Researcher: The target is a winged helix-turn-helix transcriptional regulator from Haloarculaceae, possibly just one domain: MSVKQSSISSEWSYENIISLFRKSDEPVLTAPEVADVFGVSTQAANYRLKNLIDRGELKRKQVGGAAVVYWIPRT

The starting antibody Fv, numbered sequentially along each chain: VH: QVQLVQSGSEVKKPGASVTVSCKASGYTFTDDDMHWVRQAPGQGLEWIGWIRPSRGITNYGQKFEDRVSMTRETSISTAYMELRSLRSDDTAVYYCLTDKYEDGYSVFYWGQGTLVTVSS VL: DIQMTQSPSTLSASVGDRVTITCRASQTIDDYLAWYQQKPGKAPNILIYKASTLHNGVPARFSGGGSGTEFTLTISGLQPDDFATYYCQQDVDDPLTFGQGTKVEIK

Modelled complex:
């Protein structure tokens, strides 16, 4: 994920998290990648990503050990 | 087993700086954020900030922004917290905490603490 | 910031007692609450995470309850080793915040 120099000064909000997924040129993101963009702790990102899963706005898949990827569901 | 071993106690004069180290073992150092918290004598717990060891990204509490620097050396799995321009009310036990995920929730593992005493 | 408020500040009890400590968050934190035990001169140790899940090795006399904004830590059958200070902590947002602590003292 290459967002560190071009990161947008975005409010830490559910709307802006979804916007990140829509604008990303990567098909999936991890919690640390989301956390890096918004300058928050990984736990703060994990909490909100889980809520987006619970709301049906994201899906996730464990892809090894503790590694989890997230994406916006297909229509 | 997750272990965080901190450097020894320090006695400093007002105006000096202190650096506390935190050596991690039992997990992949770059996988998890490292937080720093302090506890003044007889007081509760106060968050100072965190560092992401993989990229060196930091976030500091507003109270500490002007005086704190957090760094790490990944080759020896060690985090550092420097607090500058020390005052007597900086006397506290300083803890490092690693943020591990269990069952999808954060569980924090604590270092043993480092007493920093600031006195004239 | 999410404020965490514990009550009582101090609790006097005898061995064998059942004690309950309350923690209240200034906004919902769902079940993202941890409880720690701290003895003098020692670092806090995790007791409970996910509001009610006992961390490995924690005696069954400890239990946690609640969700949203109101949480409890209960010790059923207080032992001599349980006289300590207890802290709750939220982990939903930065900065990490802790309750002020509850000191459990021998009566």
């Amino acid at each position: 994920m290459s967002v560190k120099q071009s990161s947008i000064s975005s409010e830490w909000s559910y709307e802006n998290i979804i916007s990140l997924f829509r604008k990303s040129d990567e098909p999936v993101l991890t919690a640390p990648e989301v956390a890096d963009v918004f300058g928050v702790s990984t736990q703060a990102a994990n909490y909100r990503l889980k809520n987006l899963i619970d709301r049906g706005e994201l899906k996730r898949k464990q892809v090894g050990g503790a590694a989890v990827v997230y994406w916006i569901p297909r229509t | 087993q997750v272990q965080l071993v901190q450097s020894g106690s320090e006695v400093k004069k007002p105006g000096a700086s202190v650096t506390v180290s935190c050596k991690a073992s039992g997990y992949t150092f770059t996988d998890d954020d490292m937080h720093w918290v302090r506890q003044a004598p007889g007081q509760g717990l106060e968050w100072i900030g965190w560092i992401r060891p993989s990229r060196g990204i930091t976030n500091y509490g507003q109270k500490f922004e002007d005086r704190v620097s957090m760094t790490r050396e990944t080759s020896i799995s060690t985090a550092y917290m420097e607090l500058r321009s020390l005052r007597s009310d900086d006397t506290a036990v300083y803890y490092c905490l690693t943020d591990k995920y269990e069952d999808g929730y954060s569980v924090f593992y604590w270092g043993q603490g480092t007493l920093v005493t600031v006195s004239s | 910031d999410i404020q965490m408020t514990q009550s009582p500040s101090t609790l006097s009890a005898s061995v064998g007692d059942r004690v309950t400590i309350t923690c209240r968050a200034s906004q919902t934190i769902d079940d993202y609450l941890a409880w720690y035990q701290q003895k003098p001169g020692k670092a806090p140790n995790i007791l409970i995470y996910k509001a009610s899940t006992l961390h490995n090795g924690v005696p069954a006399r400890f239990s946690g309850g609640g969700s949203g904004t109101e949480f409890t830590l209960t010790i059923s059958g207080l032992q001599p080793d349980d006289f300590a200070t207890y802290y709750c902590q939220q982990d939903v947002d930065d900065p990490l915040t802790f309750g002020q602590g509850t000191k459990v003292e021998i009566k």

Modeller: All structures and outcomes here are model-based predictions, untested by experiment.

Researcher: Is it correct that heavy-chain Ile57Asp with Tyr101Arg outperforms the starting design?

Modeller: No, predicted binding is on par, so neither edit stays. In CDR-H2, Asp57 replaces packing against target Asp36 with a nearby like charge. In CDR-H3, Arg101 gives up tyrosine's packing and hydrogen bonds around target Gln43 and Asn46. New bonds to Gln43 elsewhere may compensate.

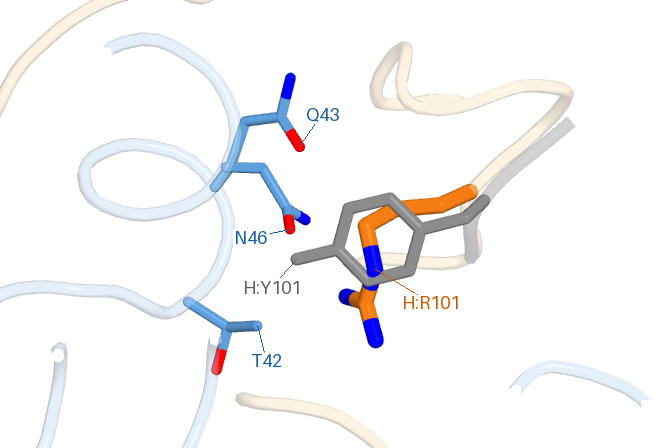
Heavy-chain Tyr101Arg beside target Thr42, Gln43 and Asn46, with the old side chain gray, the new orange and target residues blue. The close-ups each come from a single predicted structure, whose polar contacts are dashed; a bond that most other predictions lack is treated as absent in the text.

Researcher: What happens to binding with light-chain Asp91Gly?

Modeller: It is predicted to improve, making this the best design so far. The CDR-L3 aspartate only grazes target Gln43, and glycine makes little contact either. Removing a charge with no strong partner may ease the fit against this helix.

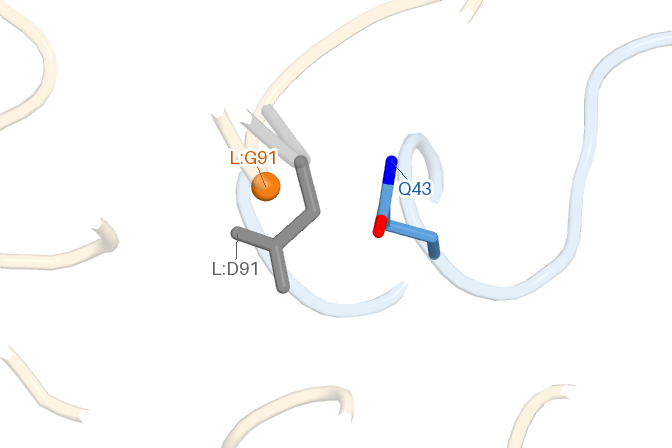
Light-chain Asp91Gly beside target Gln43.

Researcher: Does light-chain Gly91His improve complementarity?

Modeller: No, predicted binding worsens, so glycine stays. Histidine adds a hydrogen bond to target Ser41 and packs against Gln43, but light-chain Asp94 loses its packing on Ser41. The ring may crowd its neighbours.

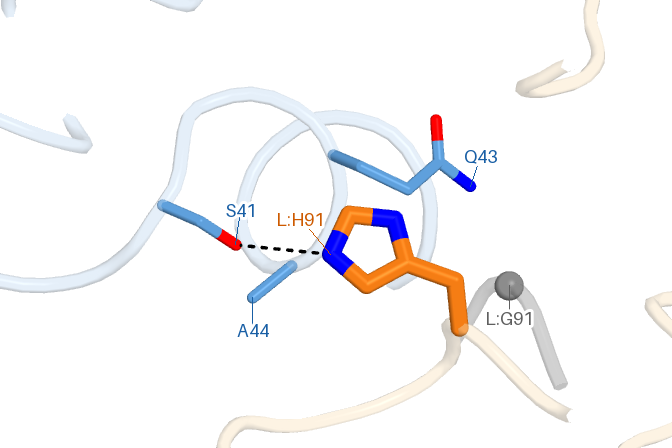
Light-chain Gly91His beside target Ser41, Gln43 and Ala44.

Researcher: Is the variant with heavy-chain Tyr101Asn and light-chain Pro95Leu stronger or weaker than the best design so far?

Modeller: Stronger in the prediction, and both edits carry forward. Asn101 gives up tyrosine's hydrogen bonds to target Thr42, Gln43 and Asn46, while Leu95 in CDR-L3 brushes Gln43, where proline had no steady contact. Light-chain Gln89 and the Asp93 backbone now bond to Gln43, and heavy-chain Asp103 forms a salt bridge with target Arg60. This variant cannot separate the edits' contributions.

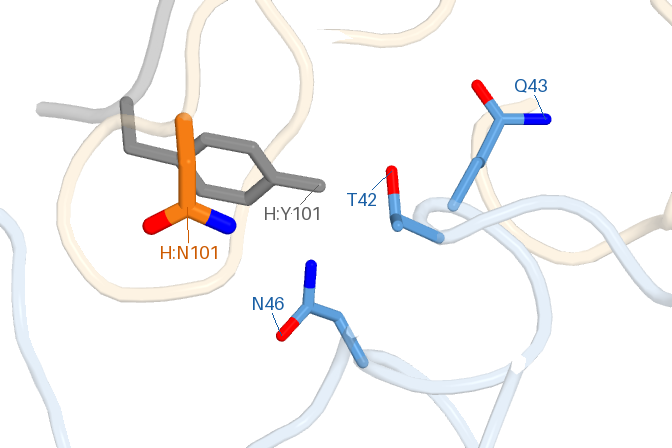
Heavy-chain Tyr101Asn beside target Thr42, Gln43 and Asn46.

Researcher: Would light-chain Val92Leu outperform the best design so far?

Modeller: No, it is predicted to do far worse and is dropped. Valine in CDR-L3 packs against target Tyr47. With leucine the complex has no reliable placement, so the cause is uncertain.

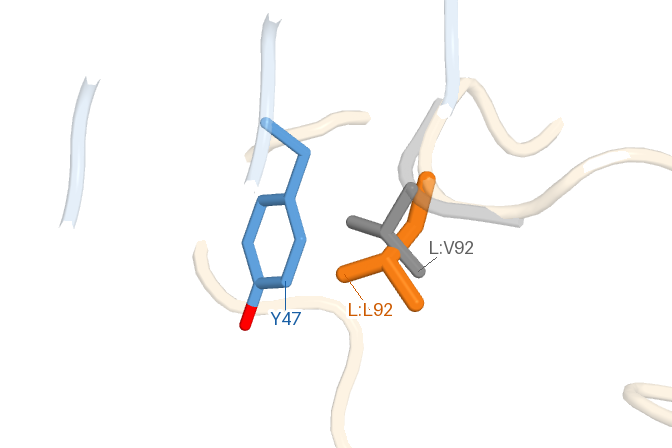
Light-chain Val92Leu beside target Tyr47.

Researcher: What happens if we go with heavy-chain Arg52Lys?

Modeller: Predicted binding improves, and this becomes the best design so far. Lysine in CDR-H2 keeps arginine's salt bridge to target Asp36 and hydrogen bond to the Val40 backbone, and adds packing against Ala35 and Asp36. The antibody shifts, with heavy-chain Asn101 bonding to target Asn46 and the heavy-chain Asp103 backbone to target Arg60 and Ala66. The slimmer cation may permit that seating.

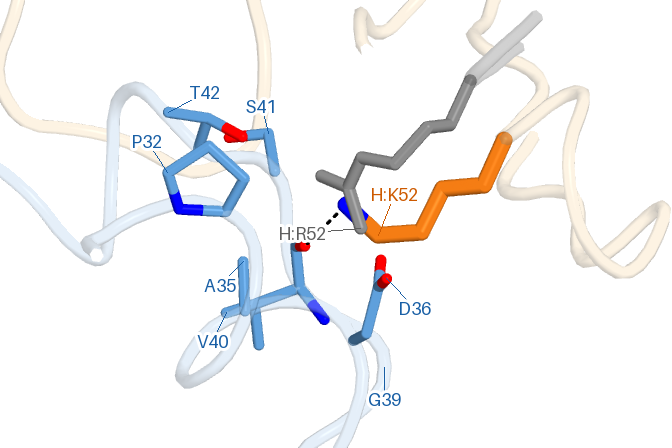
Heavy-chain Arg52Lys beside target Ala35, Asp36 and Val40.

Researcher: Does heavy-chain Asp33Thr improve the fit?

Modeller: No, predicted binding is much worse, so aspartate stays. Threonine in CDR-H1 keeps the bond to the target's Thr42 backbone, adding another to its side chain and packing on Ser41. However, heavy-chain Lys52 loses its bond to target Val40. Aspartate's charge may suit the positive end of the helix around Thr42, or help position that lysine.

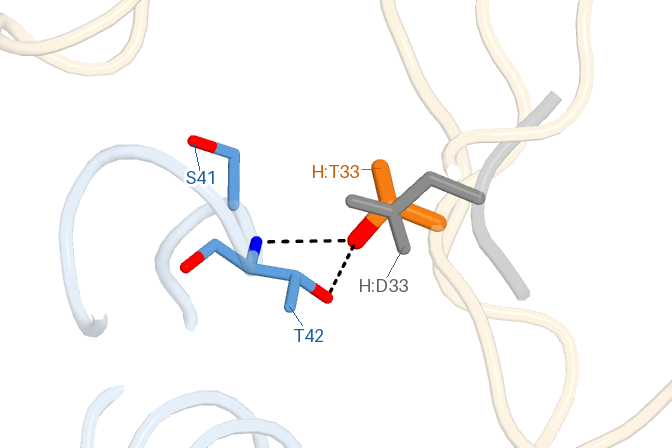
Heavy-chain Asp33Thr beside target Ser41 and Thr42.

Researcher: Is light-chain Val92Ile stronger or weaker?

Modeller: Neither, by prediction, so valine stays. Isoleucine also packs against target Tyr47, though light-chain Asp30 stops doing so. Unlike leucine, it shares valine's branching near the backbone, which may be what this position needs.

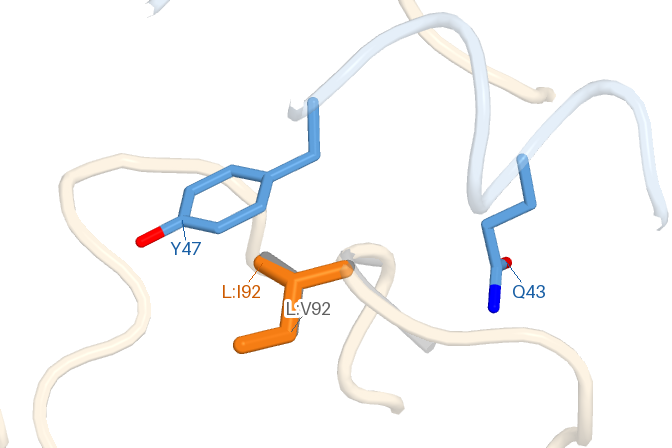
Light-chain Val92Ile beside target Gln43 and Tyr47.

Researcher: Does light-chain Asp93Ala outperform the best design so far?

Modeller: No, it is predicted to be on par and is not kept. This CDR-L3 residue bonds to target Gln43 through its backbone, which alanine does equally well.

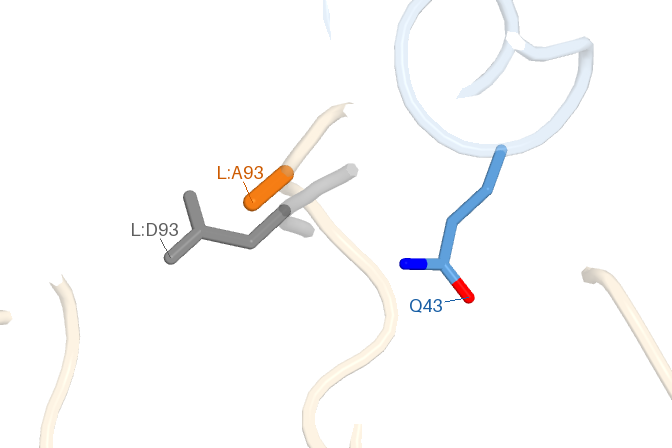
Light-chain Asp93Ala beside target Gln43.

Researcher: What happens with heavy-chain Asp31Gly and Asp103Glu together?

Modeller: Predicted binding is roughly unchanged, and neither is kept. Position 31 in CDR-H1 only skims target Pro32 either way. Glu103 in CDR-H3 loses the salt bridge to target Arg60 but retains the backbone bonds to Arg60 and Ala66, suggesting the bridge is dispensable.

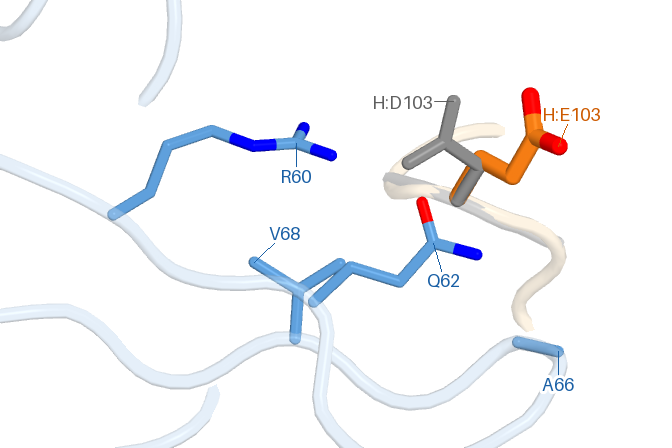
Heavy-chain Asp103Glu beside target Arg60, Gln62 and Ala66.

Researcher: Does light-chain Leu95Pro improve complementarity?

Modeller: No, predicted binding worsens, so leucine stays. Its backbone now bonds to target Gln43, and proline, which lacks a backbone NH, loses that contact. The antibody shifts, and heavy-chain Asn101 and Asp103 lose hydrogen bonds too. Leucine's value may lie in the backbone it allows.

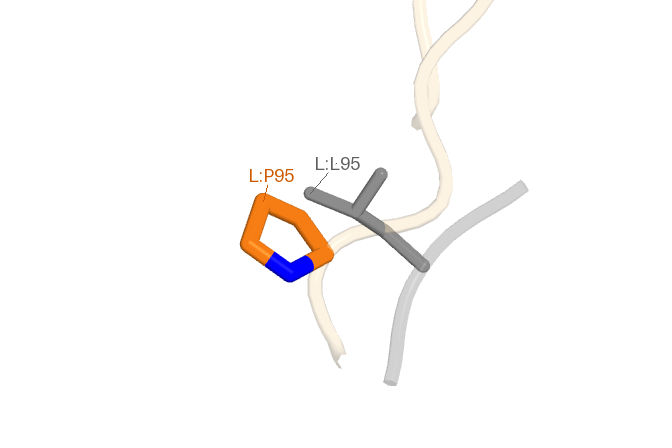
Light-chain Leu95Pro, with no target residue near enough to draw.

Researcher: Is heavy-chain Phe108His with light-chain Gly91Ile stronger or weaker?

Modeller: Much weaker in the prediction, so both are dropped. Position 108 in CDR-H3 hardly reaches target Gln43 either way. Ile91 packs against Gln43, but heavy-chain Asn101 and Asp103 lose hydrogen bonds to the target. Crowding at 91 would fit the histidine result there, though either edit could be responsible.

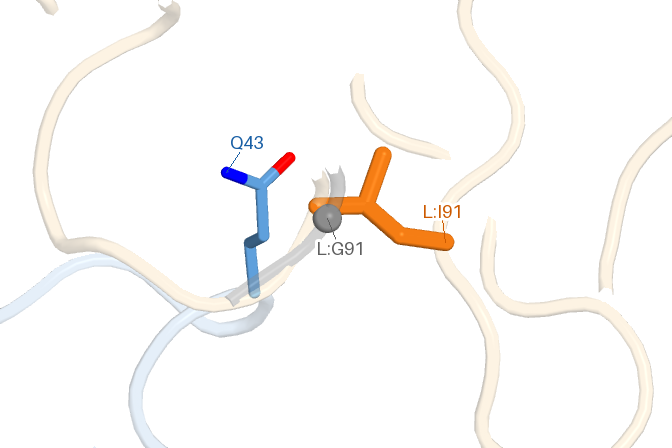
Light-chain Gly91Ile beside target Gln43.

Researcher: Would heavy-chain Ser54Lys beat the best design so far?

Modeller: No, predicted binding is similar, and serine stays. Both residues sit in CDR-H2 at the fringe of target Asp36, and the added positive charge forms no salt bridge.

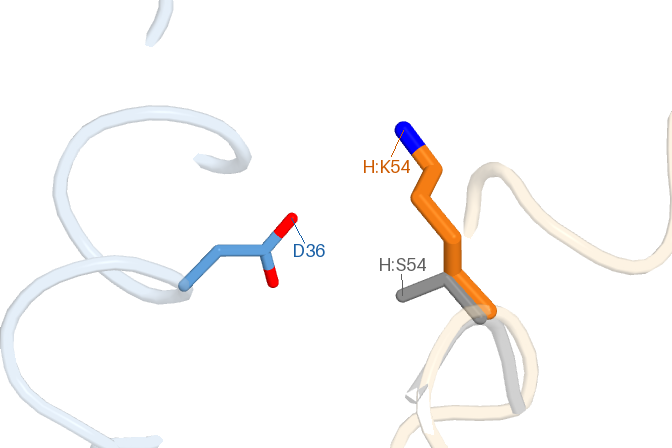
Heavy-chain Ser54Lys beside target Asp36.

Researcher: What does heavy-chain Glu102Pro do to binding?

Modeller: Little, according to the prediction, so it is not kept. Proline in CDR-H3 loses glutamate's packing on target Ala66, and the antibody shifts, breaking heavy-chain Asp103's backbone bonds. New bonds from heavy-chain Thr58 to target Val3 and heavy-chain Asp33 to target Thr42 may offset this.

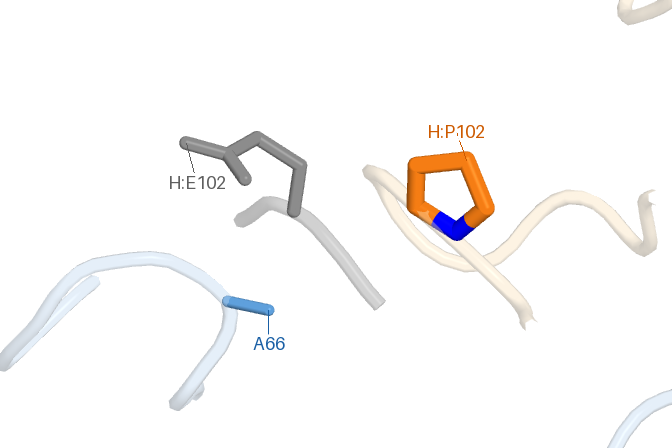
Heavy-chain Glu102Pro beside target Ala66.

Researcher: Does heavy-chain Lys52Arg with light-chain Asp30Ser improve the fit?

Modeller: No, predicted binding worsens, and both are dropped. Arginine keeps the salt bridge to target Asp36 but loses lysine's packing, and the shifted antibody loses heavy-chain Asp103's backbone bonds. Ser30 in CDR-L1 gives up most of aspartate's contact with target Tyr47. The earlier comparison at 52 implicates arginine, but serine's share is unknown.

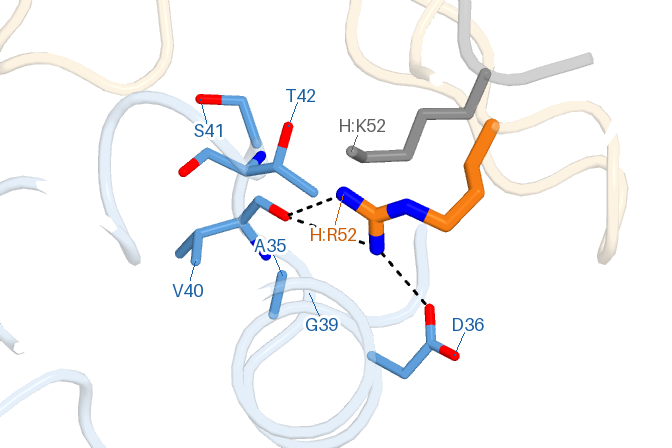
Heavy-chain Lys52Arg beside target Ala35, Asp36 and Val40.

Researcher: Is heavy-chain Asp103Asn with light-chain Asp94Asn stronger or weaker?

Modeller: Predicted binding is equivalent, so both aspartates stay. Asn103 swaps the salt bridge to target Arg60 for a hydrogen bond and keeps its backbone bonds. Asn94 in CDR-L3 still packs on target Val40 and bonds to the Ser41 backbone, while losing its other bonds to Ser41. Neither charge appears essential.

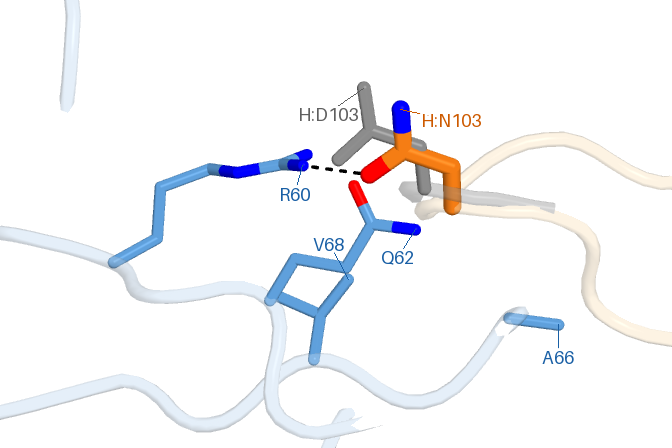
Heavy-chain Asp103Asn beside target Arg60, Gln62 and Ala66.

Researcher: Does heavy-chain Glu102Met outperform the best design so far?

Modeller: No, it is predicted to be on par, and glutamate stays. Methionine packs against target Ala66 as glutamate does, so charge seems unimportant here.

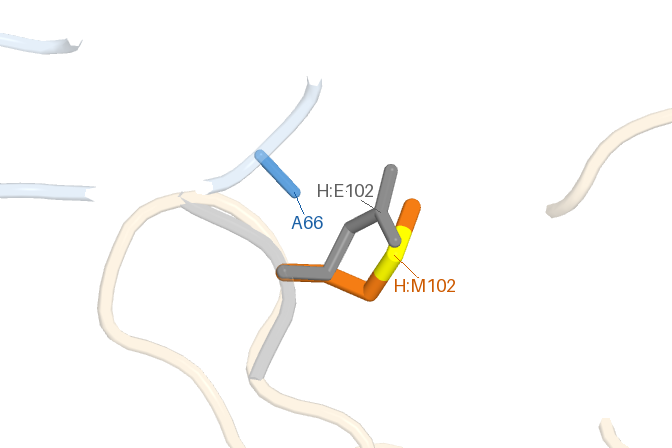
Heavy-chain Glu102Met beside target Ala66.

Researcher: Which design is best overall?

Modeller: The one carrying heavy-chain Arg52Lys and Tyr101Asn with light-chain Asp91Gly and Pro95Leu. It has a confidently modelled interface and is predicted to bind far better than the start: VH: QVQLVQSGSEVKKPGASVTVSCKASGYTFTDDDMHWVRQAPGQGLEWIGWIKPSRGITNYGQKFEDRVSMTRETSISTAYMELRSLRSDDTAVYYCLTDKNEDGYSVFYWGQGTLVTVSS VL: DIQMTQSPSTLSASVGDRVTITCRASQTIDDYLAWYQQKPGKAPNILIYKASTLHNGVPARFSGGGSGTEFTLTISGLQPDDFATYYCQQGVDDLLTFGQGTKVEIK

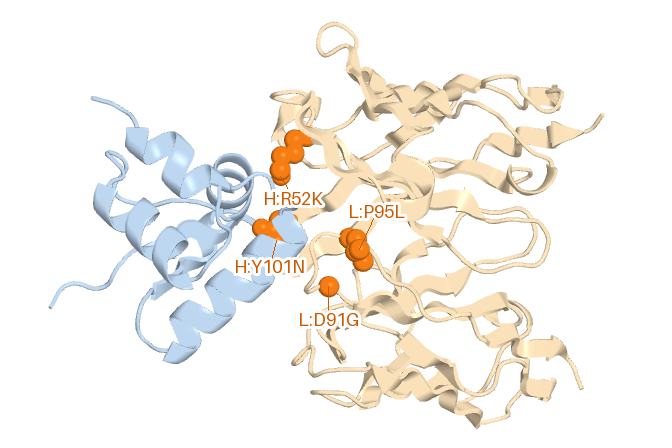
The final complex, with the target pale blue, the antibody pale orange and side chains that differ from the start as orange spheres.

Researcher: What does this target want from a binder?

Modeller: The predictions favor heavy-chain Lys52 against target Asp36 and heavy-chain Asp33 at the target's Thr42 backbone, with heavy-chain Trp50 packing on the loop between. Target Gln43 takes hydrogen bonds from CDR-L3, largely from its backbone, with glycine favored at light-chain 91 and leucine over proline at 95. Target Tyr47 suits valine or isoleucine at light-chain 92.

Heavy-chain Asn101 bonds to target Asn46, and the backbone at heavy-chain 103 meets target Arg60 and Ala66. The side chains tried at heavy-chain 54, 102 and 103 and light-chain 93 and 94 make little predicted difference.

The predictions disfavor bulk at light-chain 91, leucine at light-chain 92 and threonine at heavy-chain 33. Extra contacts at one position can come with a weaker predicted complex when neighbouring residues lose theirs.